# Fitting a nanobody to a VapC ribonuclease

How can a few loops grip a surface that mixes hydrocarbon, charge and exposed backbone? Nonpolar groups gain from burial, while polar groups need a partner to replace the water they lose. That is the problem at this site, a set of helices and connecting loops on a bacterial VapC toxin family PIN domain ribonuclease.

Target sequence: MILLDTHVLVWWAGGDIQKLSEQASRALAAAQDDGRIYVSAISAWEIAALVARGRIGLALEPQAWLDEVGRSKAVEFVPLDNSIAVQSTRLPGDFHKDPADRFIVATSRHIGVPVVTADDKILHYEHVRTIW

Starting nanobody (VHH): EVQLLESGGGLVQPGGSLRLSCAASGRPISGYNMAWFRQAPGKERELVSEISHLGTIKYADSVKGRFTISRDNSKNTLYLQMNSLKPEDTAVYYCNAARLESGGRVHYWGQGTLVTVSS

All structures and binding outcomes here are computational predictions, and none has been measured. Residues are numbered sequentially along each chain, not by an antibody scheme.

Initially, the binder's CDR2 loop lies against target W12, A13, G14, D16, W65 and V69, while CDR3 reaches target I17, L20, S25, L28, A29, Q32 and D33. Each variant is made from, and compared with, the best design so far, called the template. Mutations always refer to the binder.

## 1. N33P and R105L

What happens when proline and leucine replace two polar residues?

The pair is predicted to be strongly deleterious. Binder N33, in CDR1, only grazes target G15 and I17. Binder R105, in CDR3, lies against target I17 and hydrogen-bonds to S25 and the L20 backbone. Leucine cannot make those side-chain bonds, and proline constrains the backbone. Either could matter, but the variant has no reliable placement to inspect.

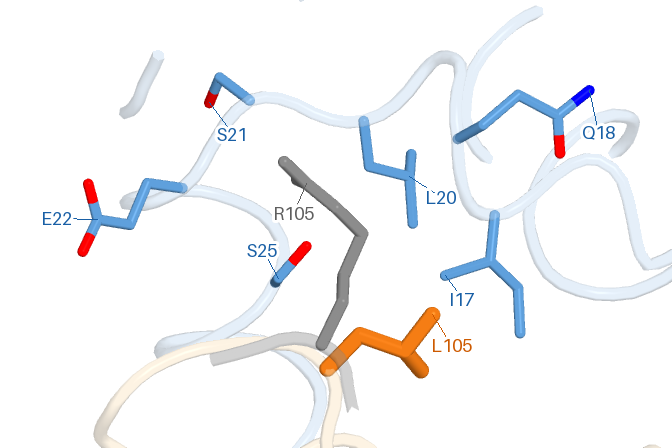
R105L near target I17, L20, S21 and S25, with the old side chain gray, the new one orange and target residues blue. Throughout, dashed lines are the polar contacts of just the one model drawn; the text goes by what most predictions agree on, which may be fewer bonds.

## 2. N33R

How does arginine fare in CDR1?

N33R is computed to be highly unfavorable, leaving the binding mode uncertain. The asparagine's light touch on target G15 and I17 does little to explain this. Perhaps there is no room for a long, charged side chain.

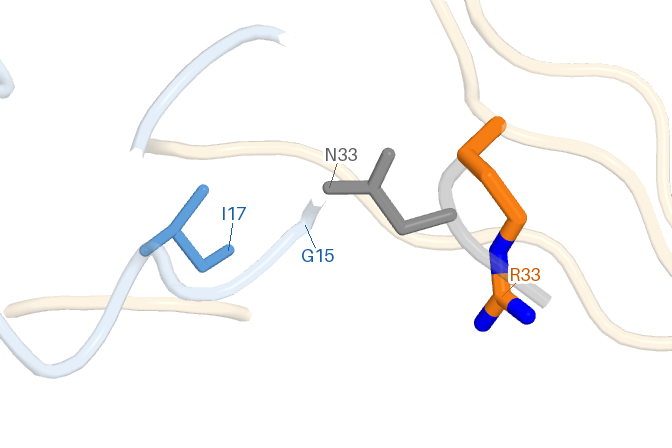
N33R beside target G15 and I17.

## 3. H53F and R105G

What follows from phenylalanine in CDR2 and glycine in CDR3?

Together they are predicted to be severely deleterious, and the complex cannot be modelled with confidence. Binder H53 rests on target W12 and hydrogen-bonds to its backbone. Phenylalanine keeps a ring but has no donor, while glycine removes the whole R105 side chain. The two effects cannot be separated.

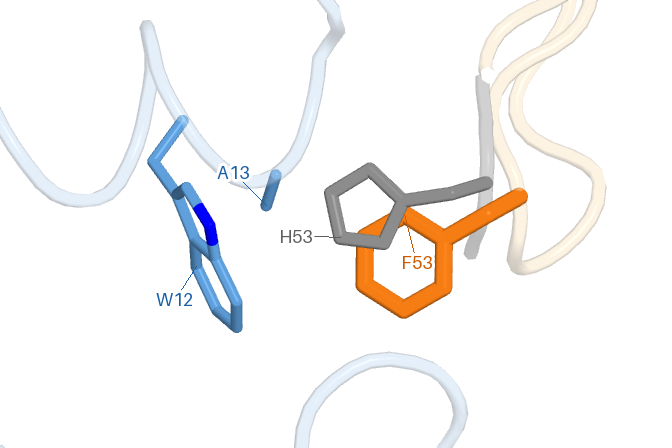
H53F near target W12 and A13, with the variant overlaid on the template's pose.

## 4. I57H and S102Y

How do rings behave at the edge of the interface?

This variant is computed to be very unfavorable, with no dependable pose. Binder I57 (CDR2) merely brushes target A59, and binder S102 (CDR3) brushes R26 and A29. Such faint contacts do not account for the result.

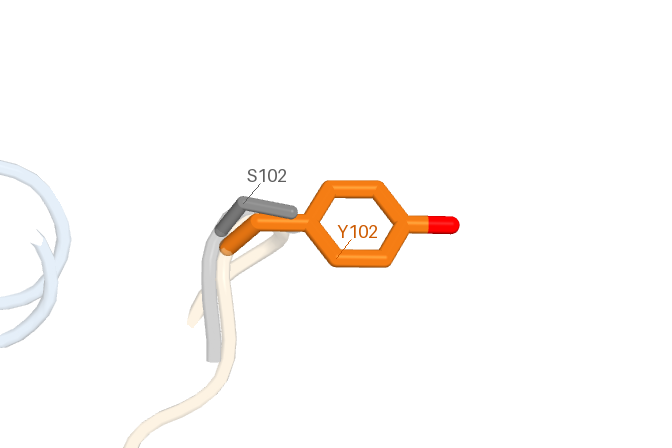
S102Y, with no target residue near enough to be drawn.

## 5. K58R and R105T

What if one arginine is added and another removed?

The exchange is predicted to be deleterious, and the docking becomes uncertain. Binder K58, in CDR2, forms a salt bridge with target D16. Arginine retains that charge in a different shape, whereas threonine is probably too short to reproduce R105's bonds. Either mutation may be responsible.

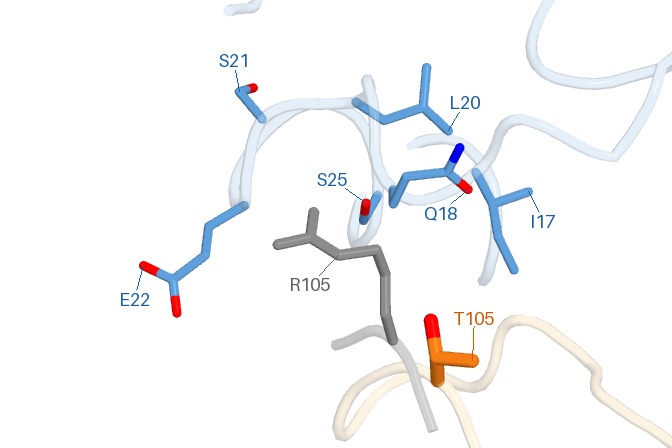
R105T near target I17, L20, S21 and S25.

## 6. E50I and H53V

What do two branched, nonpolar residues do in CDR2?

The combination is computed to be favorable and becomes the template. Binder E50 sits close to the like charge of target D16; I50 instead packs against G15 and D16. Relief of that repulsion is a plausible explanation, though not isolated here. Binder V53 gives up histidine's hold on target W12 and finds no lasting contact.

Elsewhere, binder I57 gains a backbone-to-backbone hydrogen bond with target A59, binder A98 meets target I17, and binder K58 comes near the like charge of target K19. Binder R99 loses its salt bridge to target D33, and binder L100 its backbone bond to target Q32.

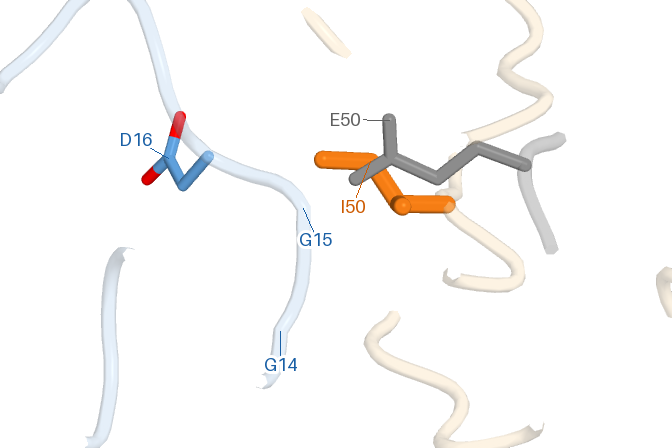
E50I beside target G14, G15 and D16.

## 7. R99I and R105I

What comes of exchanging two CDR3 arginines for isoleucine?

A strongly deleterious effect is predicted, with no trustworthy complex. Binder R99 now only skims target I17, but binder R105 hydrogen-bonds to target S25 and the backbones of L20 and S21. Losing those bonds may be the larger cost, although both positive charges disappear together.

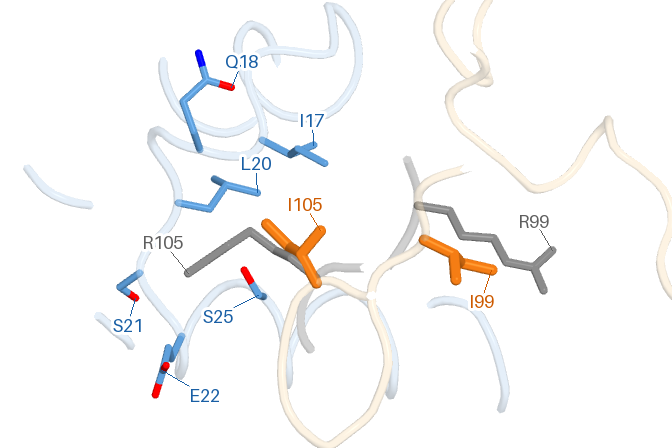
R105I and R99I, with target I17, L20, S21 and S25.

## 8. I50L and L100S

How does the interface respond to an isomer at one position and serine at another?

The pair is computed to be highly unfavorable, and its placement is unresolved. Binder L100, in CDR3, nestles among target I17, L20, S25 and L28, a largely nonpolar patch that serine would probably leave underfilled. Leucine also shifts the branching at position 50, against target G15 and D16, and may contribute.

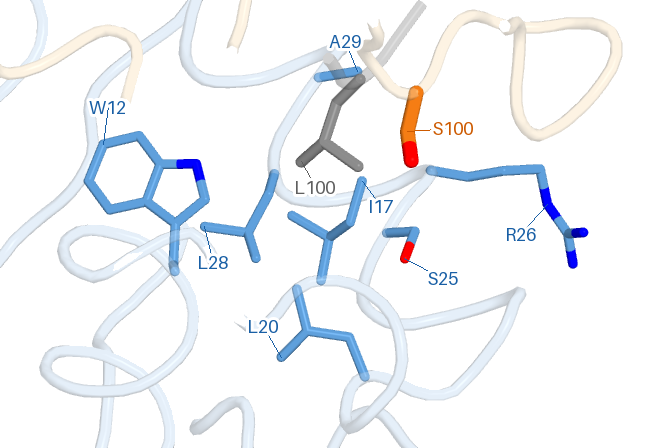
L100S among target I17, L20, S25 and L28.

## 9. L100H and S102Q

What about histidine and glutamine in CDR3?

These mutations are predicted to be very deleterious and yield no convincing pose. Flat, polar histidine may be a poor match for the patch that binder L100 covers around target L20 and L28. Binder S102 scarcely reaches target R26 and A29, and its share is unknown.

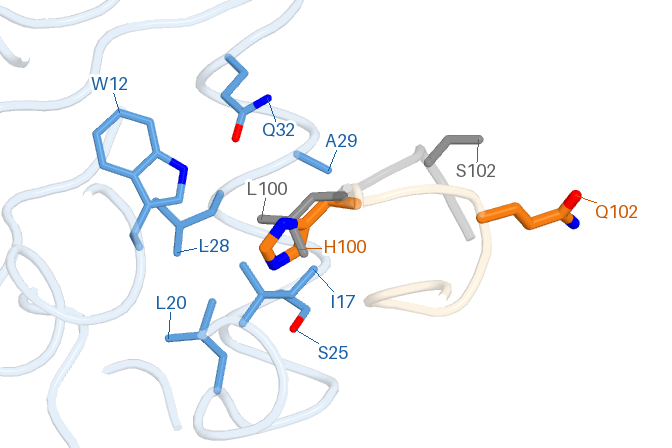
L100H and S102Q overlaid on the template's pose, with target I17, L20, S25 and L28.

## 10. Y59R and R99F

What happens when an aromatic ring and a positive charge trade loops?

The variant is computed to be strongly unfavorable, its orientation uncertain. Binder Y59 (CDR2) has no persistent target contact, and binder R99 only grazes target I17, so the contacts offer no explanation.

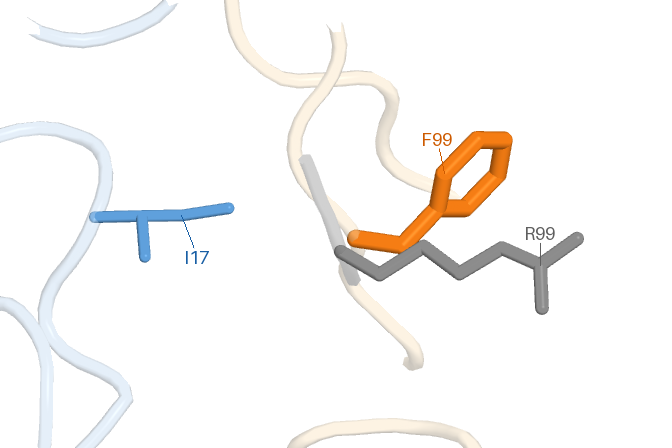
R99F near target I17, overlaid on the template's pose.

## 11. I50F

How does phenylalanine compare with isoleucine at position 50?

I50F is predicted to be severely deleterious, and no reliable complex emerges. Binder I50 lies directly against target G15 and D16. Both side chains are nonpolar, so the ring's size or shape is the likely difficulty.

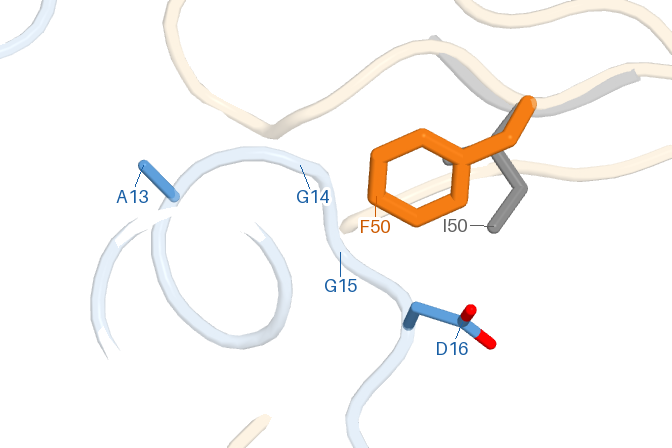
I50F beside target G14, G15 and D16, overlaid on the template's pose.

## 12. N33L and L100Y

What results from leucine in CDR1 and tyrosine in CDR3?

The result is computed to be very unfavorable, without a well-defined pose. Binder N33 now packs against target G15, and leucine removes its polar amide. Tyrosine may be too bulky for L100's place among target I17, L20, S25 and L28. Neither is tested alone.

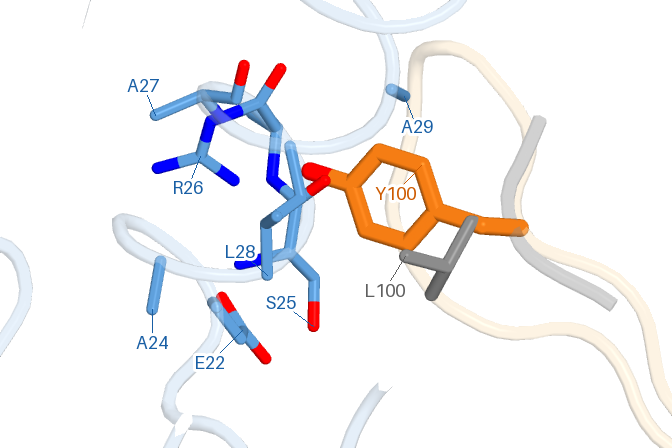
L100Y near target S25, L28 and A29, overlaid on the template's pose.

## 13. T56F and E101Y

What do aromatic residues at positions 56 and 101 do?

They are predicted to be beneficial, and both enter the template. Binder T56, in CDR2, hydrogen-bonds to the target A13 backbone and touches W65. F56 trades that bond for broad packing against target A13, A59, L60, W65, E68 and V69, a mostly nonpolar surface suited to a ring. In CDR3, E101 grazes target A29, and Y101 grazes S25, R26 and A29.

The contacts point toward F56, though the credit remains shared. The gain comes despite binder I50 losing contact with target D16, and binder I57 losing its bond and packing with target A59.

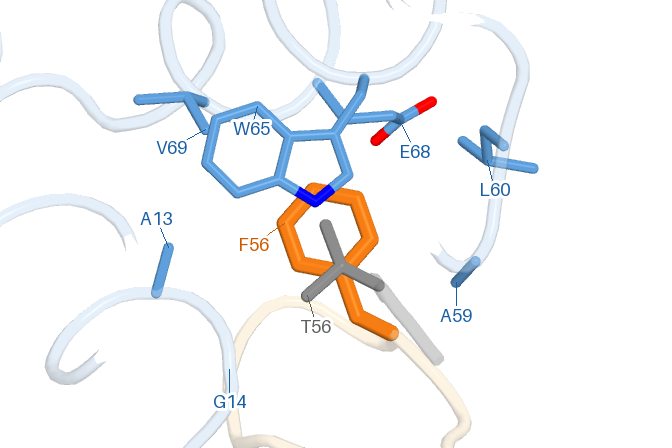
T56F among target A13, A59, L60, W65, E68 and V69.

## 14. G103D

How does aspartate fare in place of a CDR3 glycine?

G103D is computed to be highly unfavorable, leaving the docking in doubt. Binder G103 lightly touches target E22 and R26. Aspartate might repel E22 or restrict a turn that needs glycine, but these contacts cannot settle it.

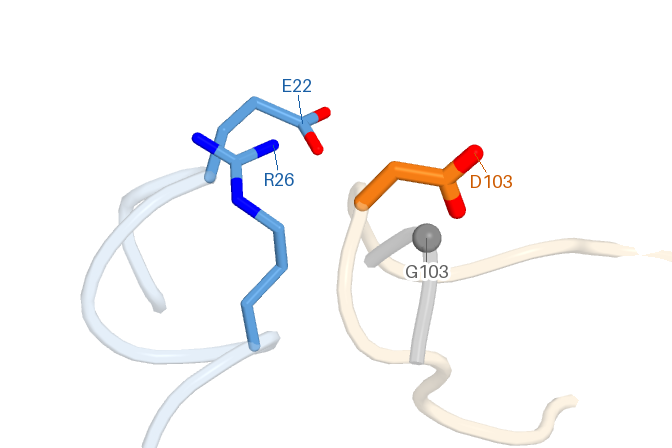
G103D near target E22 and R26, overlaid on the template's pose.

## 15. V53H

What happens when histidine returns to position 53?

V53H is predicted to be beneficial and joins the template. Where valine has no stable contact, histidine packs on target W12 and hydrogen-bonds to its backbone, which probably explains the gain. Binder L54 also picks up target V69, while binder A98 leaves target I17. In hindsight, variant 6 likely owes its advantage to E50I.

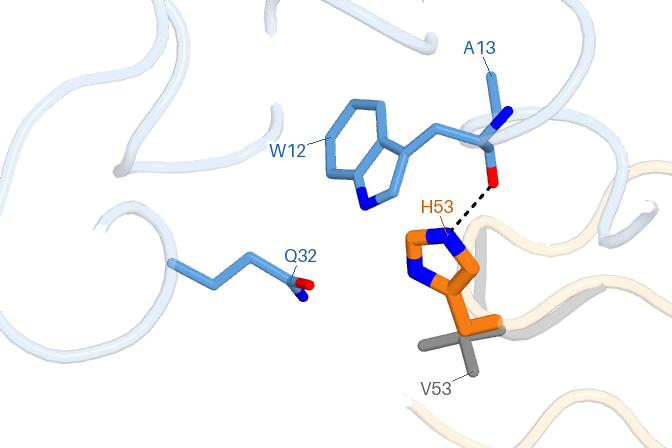
V53H near target W12, A13 and Q32.

## 16. H53F and G104E

What does phenylalanine at position 53 do alongside a CDR3 glutamate?

This pair is computed to be unfavorable. Binder F53 still packs on target W12 but lacks the backbone bond, and binder L54 loses its W12 contact. Binder G104 brushes target E22, S25 and R26, whereas E104 holds no regular contact. The missing bond is a plausible cost, though glutamate may add its own.

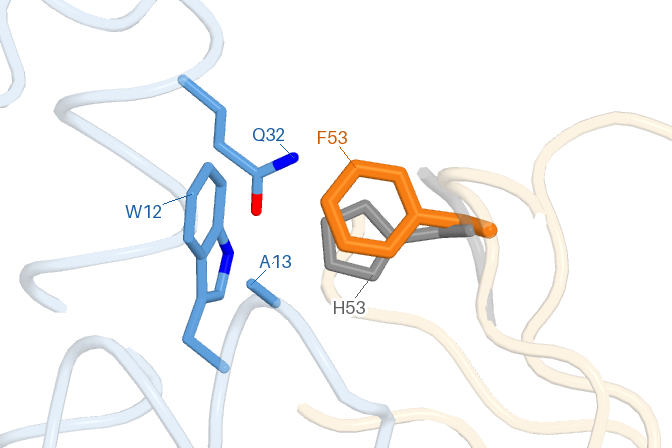
H53F near target W12, A13 and Q32.

## 17. R105Y

How does tyrosine compare with arginine at position 105?

R105Y is predicted to be strongly deleterious. Tyrosine packs against target I17, L20 and S25 but makes neither of arginine's hydrogen bonds, to S25 and the L20 backbone. Binder L100 also loses target I17 and L20, and binder N33 loses target G15. This single mutation suggests that packing cannot replace arginine's long reach and donors, consistent with every other variant that removes it.

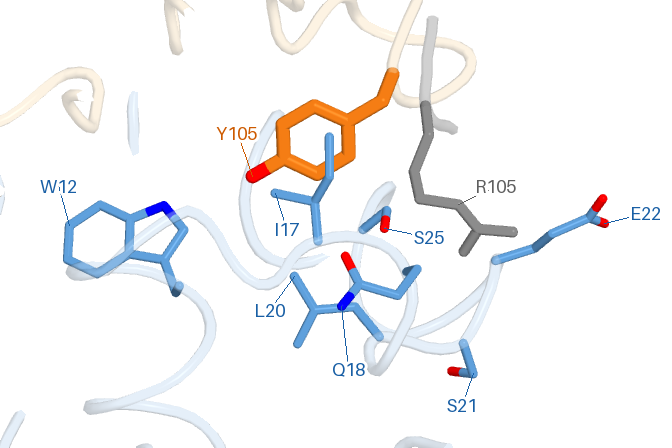
R105Y near target I17, L20, S21 and S25.

## What does this target want from a binder?

The best design is variant 15, which differs from the start by E50I, T56F and E101Y. It is predicted to bind far better than the start, with a confidently modelled interface.

Final nanobody: EVQLLESGGGLVQPGGSLRLSCAASGRPISGYNMAWFRQAPGKERELVSIISHLGFIKYADSVKGRFTISRDNSKNTLYLQMNSLKPEDTAVYYCNAARLYSGGRVHYWGQGTLVTVSS

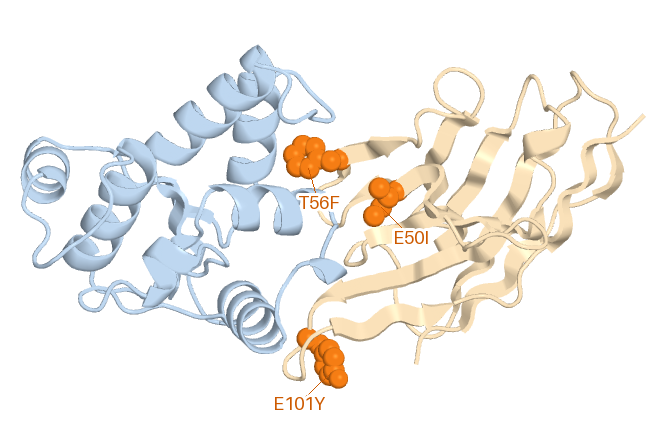
The final complex, with the target pale blue, the binder pale orange and side chains that differ from the start as orange spheres.

The predictions favor nonpolar packing anchored by hydrogen bonds to the target's backbone. In CDR2, that means isoleucine at 50 against target G15, histidine at 53 on target W12, and phenylalanine at 56 on the surface around target W65 and V69. Binder S52 bonds to the target A13 backbone, L54 packs on target W12, A13 and V69, and K58 pairs with target D16, although none of these three is tested alone.

In CDR3, they favor leucine at 100 among target I17, L20, S25, L28 and A29, and arginine at 105 to bond with target L20 and S25. The clearest things to avoid are arginine at 33, phenylalanine at 50, valine at 53, aspartate at 103 and tyrosine at 105. Paired mutations also argue, less directly, against an acidic residue facing target D16 and against small, polar or aromatic replacements for binder L100.